Q: The starting design is a nanobody against the outer membrane lipoprotein Omp10 from Rhizobiaceae.

Target: MKIKASLVLIAAASLSACVSSPQPTRVSAPAQPQGVEGTWVDPNGIVSSFQAGTFNTRSSDSNTLLASGTYTSLSPTLVEINMTSLVRKTQSRVNCALVNPSQLNCTQDSGAQFSLTRRS

Nanobody: QWQLVESGGGLVQAGGSLRLSCTASGFTDDIFMMAWYRQTAGNEREWVATIFVNGATKYAKSVKGRFTISRDNAKNTVYLQMNSLKPEDTAVYYCATFTIDDDNRFARHWGQGTPVTVSS

Predicted complex (target, then binder):
């Protein structure tokens, strides 16, 4: 009767806060304030998504992938996107500022500007 | 400056056929796909079919097998052949283009619509 099971259970007692907060929950919560992660739209029928460093753009009609790439947070409110157009097979860079939780203001290397609105 | 001109709408009996046309002109950005949408009163526009510059096509489930999208490669013109028409196909049909600019920015552009009425 080594009571070996009771020892393991004592380690479980250290879970008094952990049981209420499983380790996976920390992964599901944003590592930073609600940033750019999620789905964004514009009036031009284009849907953009940001997830875990990956950026994608799709058409709203057939959900066709139009561009993909990566983004890097330069600050809590500023991201740099490097993406490849699958239509032209050419690369581009875009810098987007999170003006409020539901609006991104973006500037291309050319200086051209556009805005995105959060969908989800 | 640019135009999308739909034609071919009208009144037809259930079980009949219509062919819609849409001609794009005056676009300075590259058109990489064109689509048909339709709208009934009180509802959002519903995607119907898409054709890509490489000739690939996609269809909404409600029209697959009855409608065929095609294009004239030389003329920036797309067609929607609508067969086995049903009263629920009654809508204003809109042509759309999707363009890509020199900065790889995508945009959708709408035509003015052509009404289709299918009588029972």
């Amino acid at each position: 009767m080594k009571i070996k099971a009771s020892l393991v259970l004592i380690a479980a007692a250290s879970l008094s806060a952990c049981v209420s907060s499983p380790q996976p929950t920390r992964v599901s919560a944003p590592a930073q304030p609600q940033g750019v992660e999620g789905t964004w739209v514009d009036p031009n029928g284009i849907v953009s998504s940001f997830q875990a460093g990956t950026f994608n753009t799709r058409s709203s009609d057939s959900n066709t992938l139009l561009a993909s790439g990566t983004y890097t947070s330069l600050s809590p409110t500023l991201v740099e996107i490097n993406m490849t157009s699958l239509v032209r097979k050419t690369q581009s860079r875009v810098n987007c500022a999170l003006v409020n939780p539901s609006q991104l203001n973006c500037t291309q290397d050319s200086g051209a500007q556009f805005s995105l609105t959060r969908r989800s | 400056q640019w135009q999308l001109v739909e034609s071919g709408g009208g009144l037809v009996q259930a079980g009949g056929s219509l062919r819609l046309s849409c001609t794009a002109s005056g676009f300075t950005d590259d058109i990489f796909m064109m689509a048909w949408y339709r709208q009934t009163a009180g509802n959002e526009r519903e995607w119907v079919a898409t054709i890509f510059v490489n000739g690939a096509t996609k269809y909404a489930k409600s029209v697959k097998g009855r409608f065929t999208i095609s294009r004239d490669n030389a003329k920036n013109t797309v067609y929607l052949q609508m067969n086995s028409l049903k009263p629920e196909d009654t809508a204003v049909y809109y042509c759309a283009t999707f363009t890509i600019d020199d900065d790889n920015r995508f945009a959708r552009h709408w035509g003015q619509g052509t009404p289709v009425t299918v009588s029972s």

How does it sit?

A: Its CDR3 loop runs across target N44, I46, V87, R88 and F114, while framework and CDR2 residues meet target D61, S62 and T64. Numbering is sequential along each chain, not an antibody scheme. Every structure and binding outcome here comes from computation rather than experiment.

Q: Binder D30, in CDR1, forms a salt bridge with target R88. What does D30E do?

A: It is expected to make little difference, so the start remains the current lead. Glutamate keeps the bridge, which seems to tolerate either length of acid.

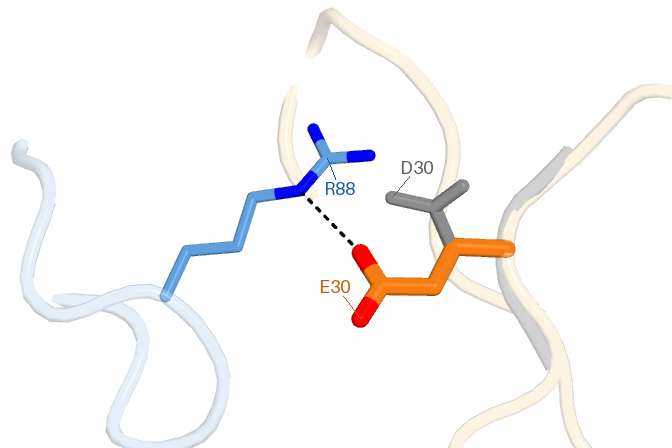
D30E beside target R88, with the old side chain gray, the new one orange and the target blue. Here and below, any dashes link polar atoms that lie close in one sampled model; only those that persist from model to model count as bonds in the text.

Q: In CDR3, N104 rests against target S85 and hydrogen-bonds to target T90. What about N104F?

A: That is expected to hurt badly. No reliable binding pose emerges. A bulky ring without hydrogen-bonding groups probably suits this polar patch poorly.

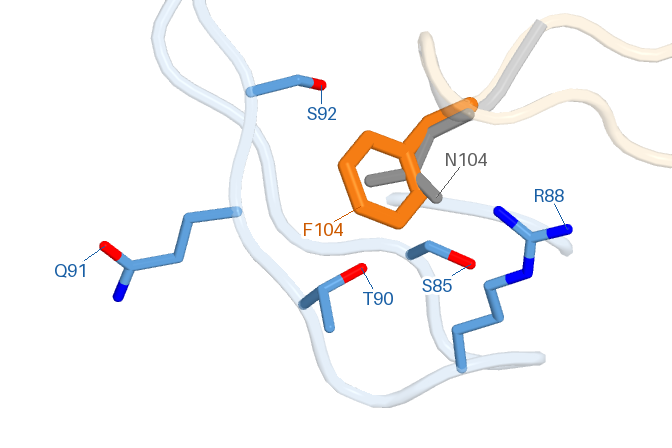
N104F overlaid on the earlier pose, near target S85, T90 and S92.

Q: Binder R108 shares a backbone-to-backbone hydrogen bond with target N44 and also bonds to target S60. And R108Y?

A: This too is expected to hurt greatly. The nanobody cannot be placed with confidence, perhaps because a rigid ring cannot follow arginine's flexible path.

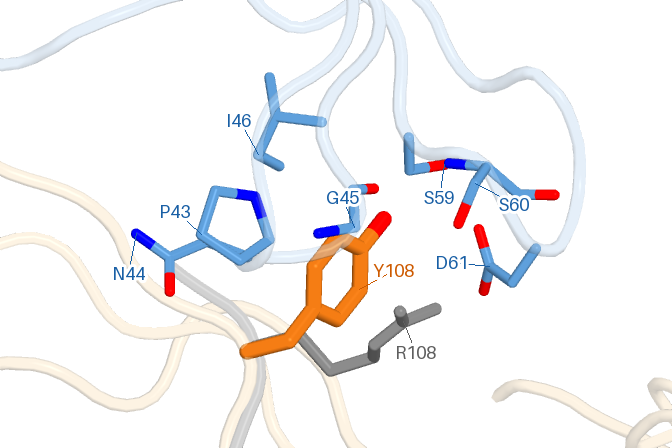
R108Y overlaid on the earlier pose, near target N44 and S60.

Q: F98, early in CDR3, lies against target I46 and D61. How does F98Y fare?

A: It is expected to help, and this design becomes the current lead. Tyrosine touches the same residues, so the contacts do not explain the gain, though a hydroxyl may suit the nearby acid.

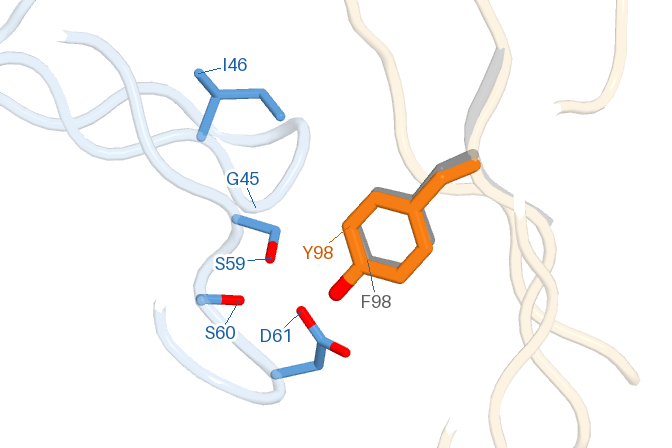
F98Y with target I46 and D61.

Q: Binder A107 touches target N44. What happens with A107Y?

A: The replacement is expected to help, and joins F98Y in the current lead. Tyrosine still meets N44, plausibly covering more of it. Elsewhere, binder Y37 and Y98 take over from T50 in hydrogen-bonding to target D61, and binder K58 bonds to the backbone of target S62. Binder Y98 loses its packing against D61, and R108 its bond to target S60, so the benefit may reflect a broader resettling.

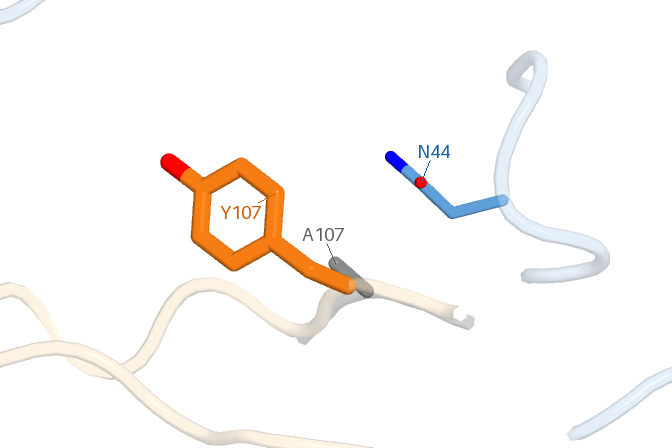
A107Y beside target N44.

Q: Binder D101 hydrogen-bonds through its backbone to target R88. Does D101S matter?

A: Hardly any change is expected, and D101 stays. The backbone bond survives, suggesting the acid is dispensable. Binder T50 regains its bond to target D61, while the bonds just gained by binder Y37, K58 and Y98 disappear.

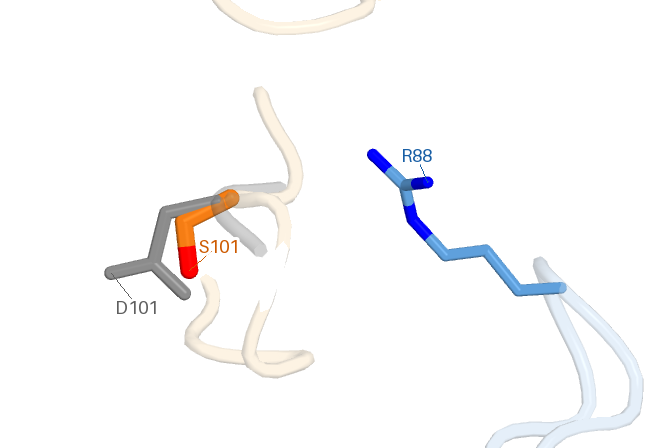
D101S beside target R88.

Q: Binder F106 nestles among target I46, T57, L66 and V87. What of F106R?

A: It is expected neither to help nor to hurt, so the current lead stands. Arginine still touches I46 and L66, presumably through its hydrocarbon stem. Target R88 gains a hydrogen bond from binder N104 and loses one with the backbone of binder I100.

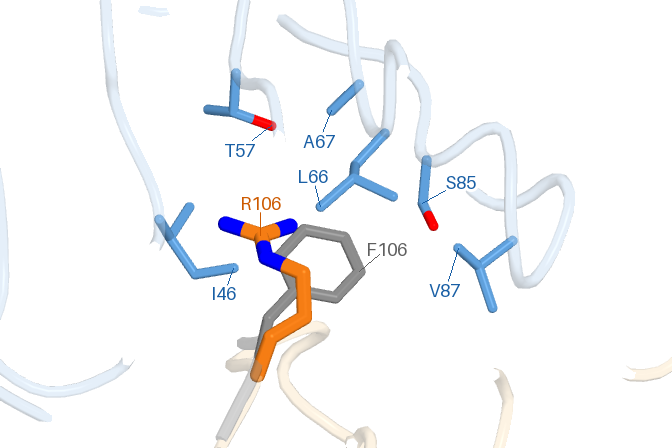
F106R among target I46, T57, L66 and V87.

Q: Binder R108 now lies against target N44 and bonds to it through its own backbone. How about R108T?

A: Threonine is expected to hurt severely, leaving no dependable pose. Although it has the same backbone groups, the long, charged side chain may be needed to hold them in place.

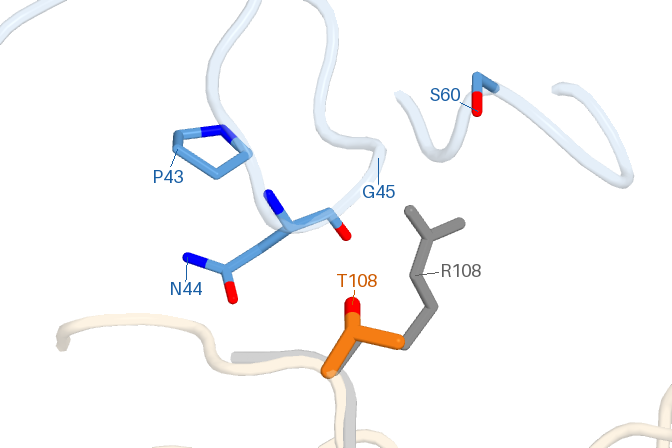
R108T overlaid on the earlier pose, near target P43, N44 and G45.

Q: Binder Y107 leans on target N44. What does Y107H bring?

A: The prediction is about level, and tyrosine stays. Histidine only grazes N44, so close packing there may not be essential.

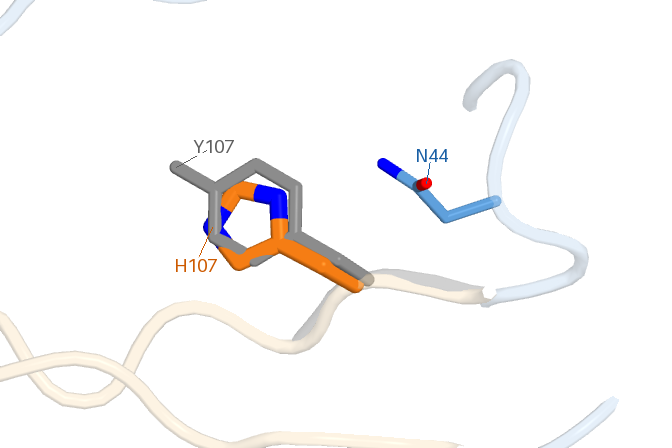
Y107H beside target N44.

Q: Binder R105 sits against target Q108 and F114. And R105K?

A: No real change is expected, so it is not carried forward. Lysine keeps the F114 contact and forms a salt bridge with target D42, while binder N104 loses a hydrogen bond to target S92. Either long, positive side chain seems to serve.

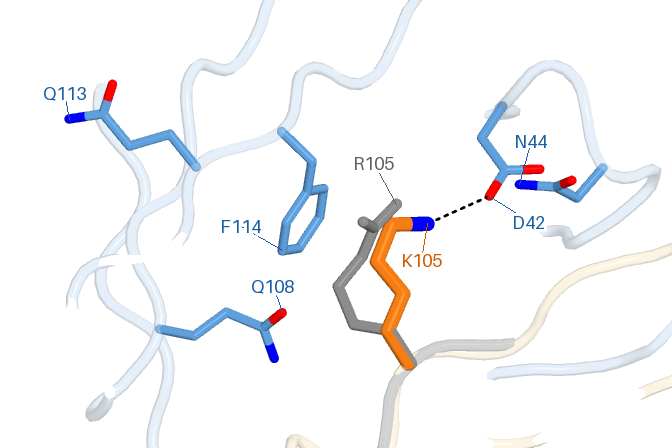
R105K with target D42, Q108 and F114.

Q: Returning to binder Y107 and its contact with target N44, what does Y107D do?

A: It is expected to hurt. Aspartate hydrogen-bonds to N44, but neighboring binder R108 loses its backbone bond to that residue. A short acid may disturb how this stretch lines up.

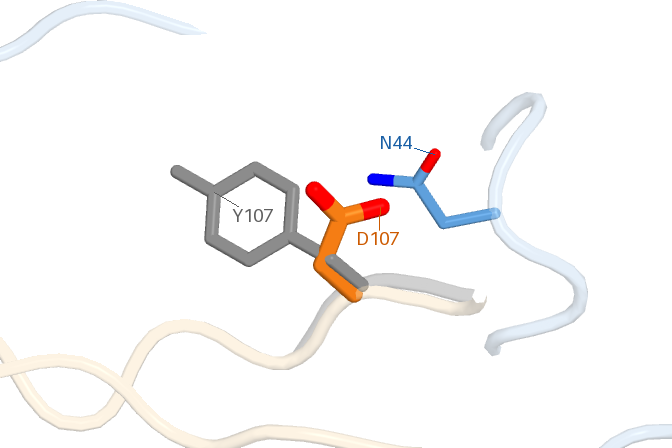
Y107D beside target N44.

Q: What if binder R108, with its packing and backbone bond at target N44, is changed by R108F?

A: That design is expected to hurt binding a great deal, and its placement is uncertain. Phenylalanine offers neither charge nor side-chain hydrogen bonds, and bulk alone is apparently no substitute.

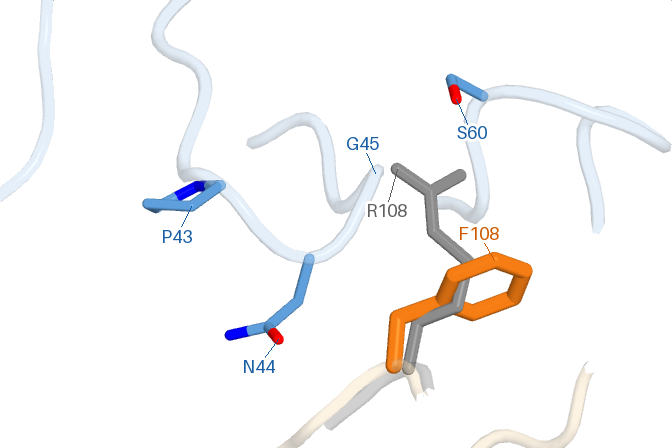
R108F overlaid on the earlier pose, near target N44 and S60.

Q: Y107R swaps the ring resting on target N44 for a positive side chain. What follows?

A: Predicted binding is much the same, and the current lead holds. Arginine also lies against N44, though binder I100 loses its backbone bond to target R88. Position 107 seems to accept various larger side chains, aromatic or not.

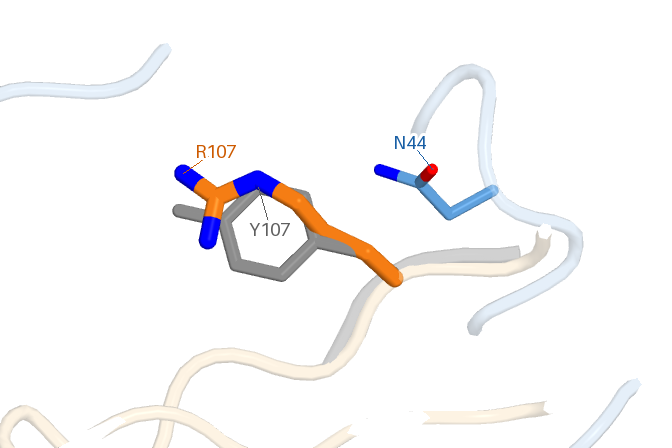
Y107R beside target N44.

Q: And R108H, replacing the arginine that touches and bonds to target N44?

A: It is expected to hurt sharply. Histidine hydrogen-bonds to the backbone of N44, but arginine's packing and its own backbone bond are gone. Binder M33 and Y98 pick up target T64 and S59 respectively, while binder K58 stops pressing on target S62. As with the other replacements here, lost reach or charge may be responsible.

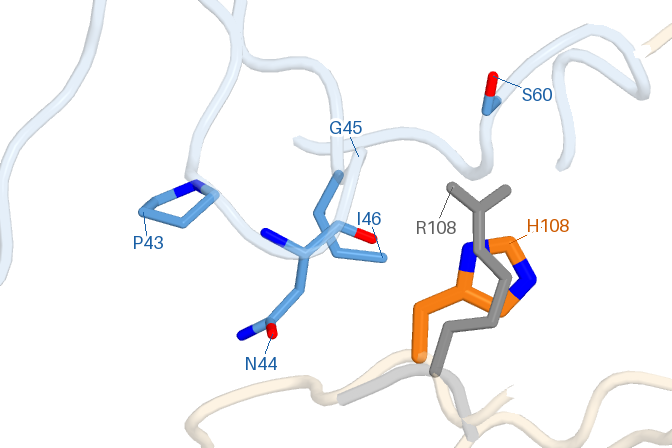
R108H with target P43, N44, G45 and S60.

Q: F106V shrinks the side chain that contacts target I46, T57, L66 and V87. How does that fare?

A: Valine is expected to help, and enters the current lead. Of those contacts it keeps only I46, but its backbone now bonds to target N44. Binder R108 gains a bond to the backbone of N44, and binder N104 gains bonds to target R88 and the backbone of target T90. Meanwhile, R88 loses its salt bridge with binder D30 and its bonds to the backbones of binder I100 and D101. A compact, branched residue may let the loop settle closer to N44.

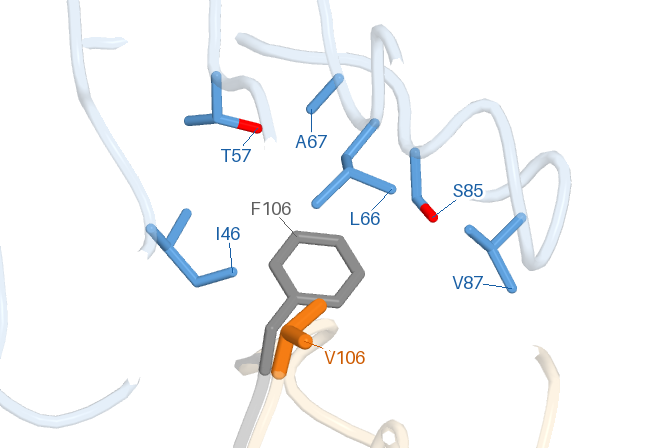
F106V among target I46, T57, L66 and V87.

Q: Binder V106 touches target I46 and bonds through its backbone to target N44. What about V106T?

A: It is expected to leave binding essentially unchanged, so valine stays. Threonine preserves both contacts, although binder R108 loses its bond to the backbone of N44. The similar shape probably matters more than the added hydroxyl.

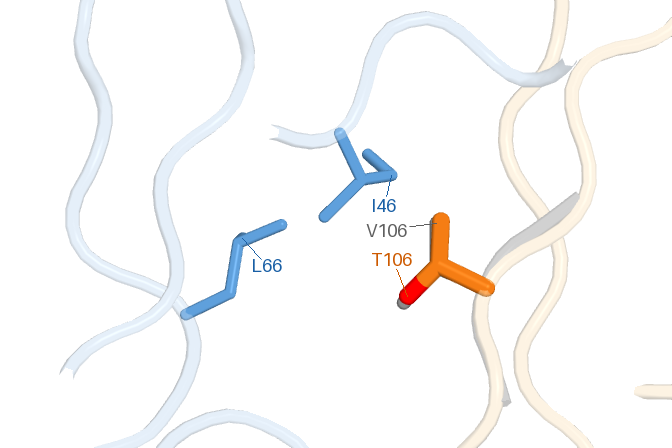
V106T with target I46 and L66.

Q: Which design ranks highest overall?

A: F98Y+F106V+A107Y, which has a confidently modelled interface and is predicted to bind far better than the start.

Its sequence: QWQLVESGGGLVQAGGSLRLSCTASGFTDDIFMMAWYRQTAGNEREWVATIFVNGATKYAKSVKGRFTISRDNAKNTVYLQMNSLKPEDTAVYYCATYTIDDDNRVYRHWGQGTPVTVSS

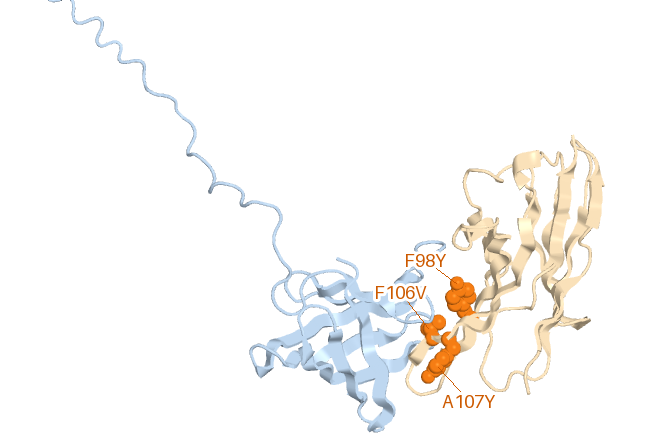
The whole final complex, with the target pale blue, the binder pale orange and the F98Y+F106V+A107Y side chains as orange spheres.

Q: What does this target want from a binder?

A: The predictions favor a CDR3 whose backbone bonds to target N44. That goes with a small, branched valine or threonine at binder 106 against target I46, a larger residue such as tyrosine, histidine or arginine at 107, and arginine at 108. They also favor tyrosine at binder 98 facing target D61, asparagine at 104 among target R88, T90 and S92, and a long, positive side chain at 105 near target D42 and F114.

Binder F32, Y37, W47, F52, K58, I100, D102 and D103 complete the modelled interface, though no replacement tests them. The changes at binder 30 and 101 matter little. Avoid phenylalanine at 104, aspartate at 107, and trading the arginine at 108 for a ring or threonine.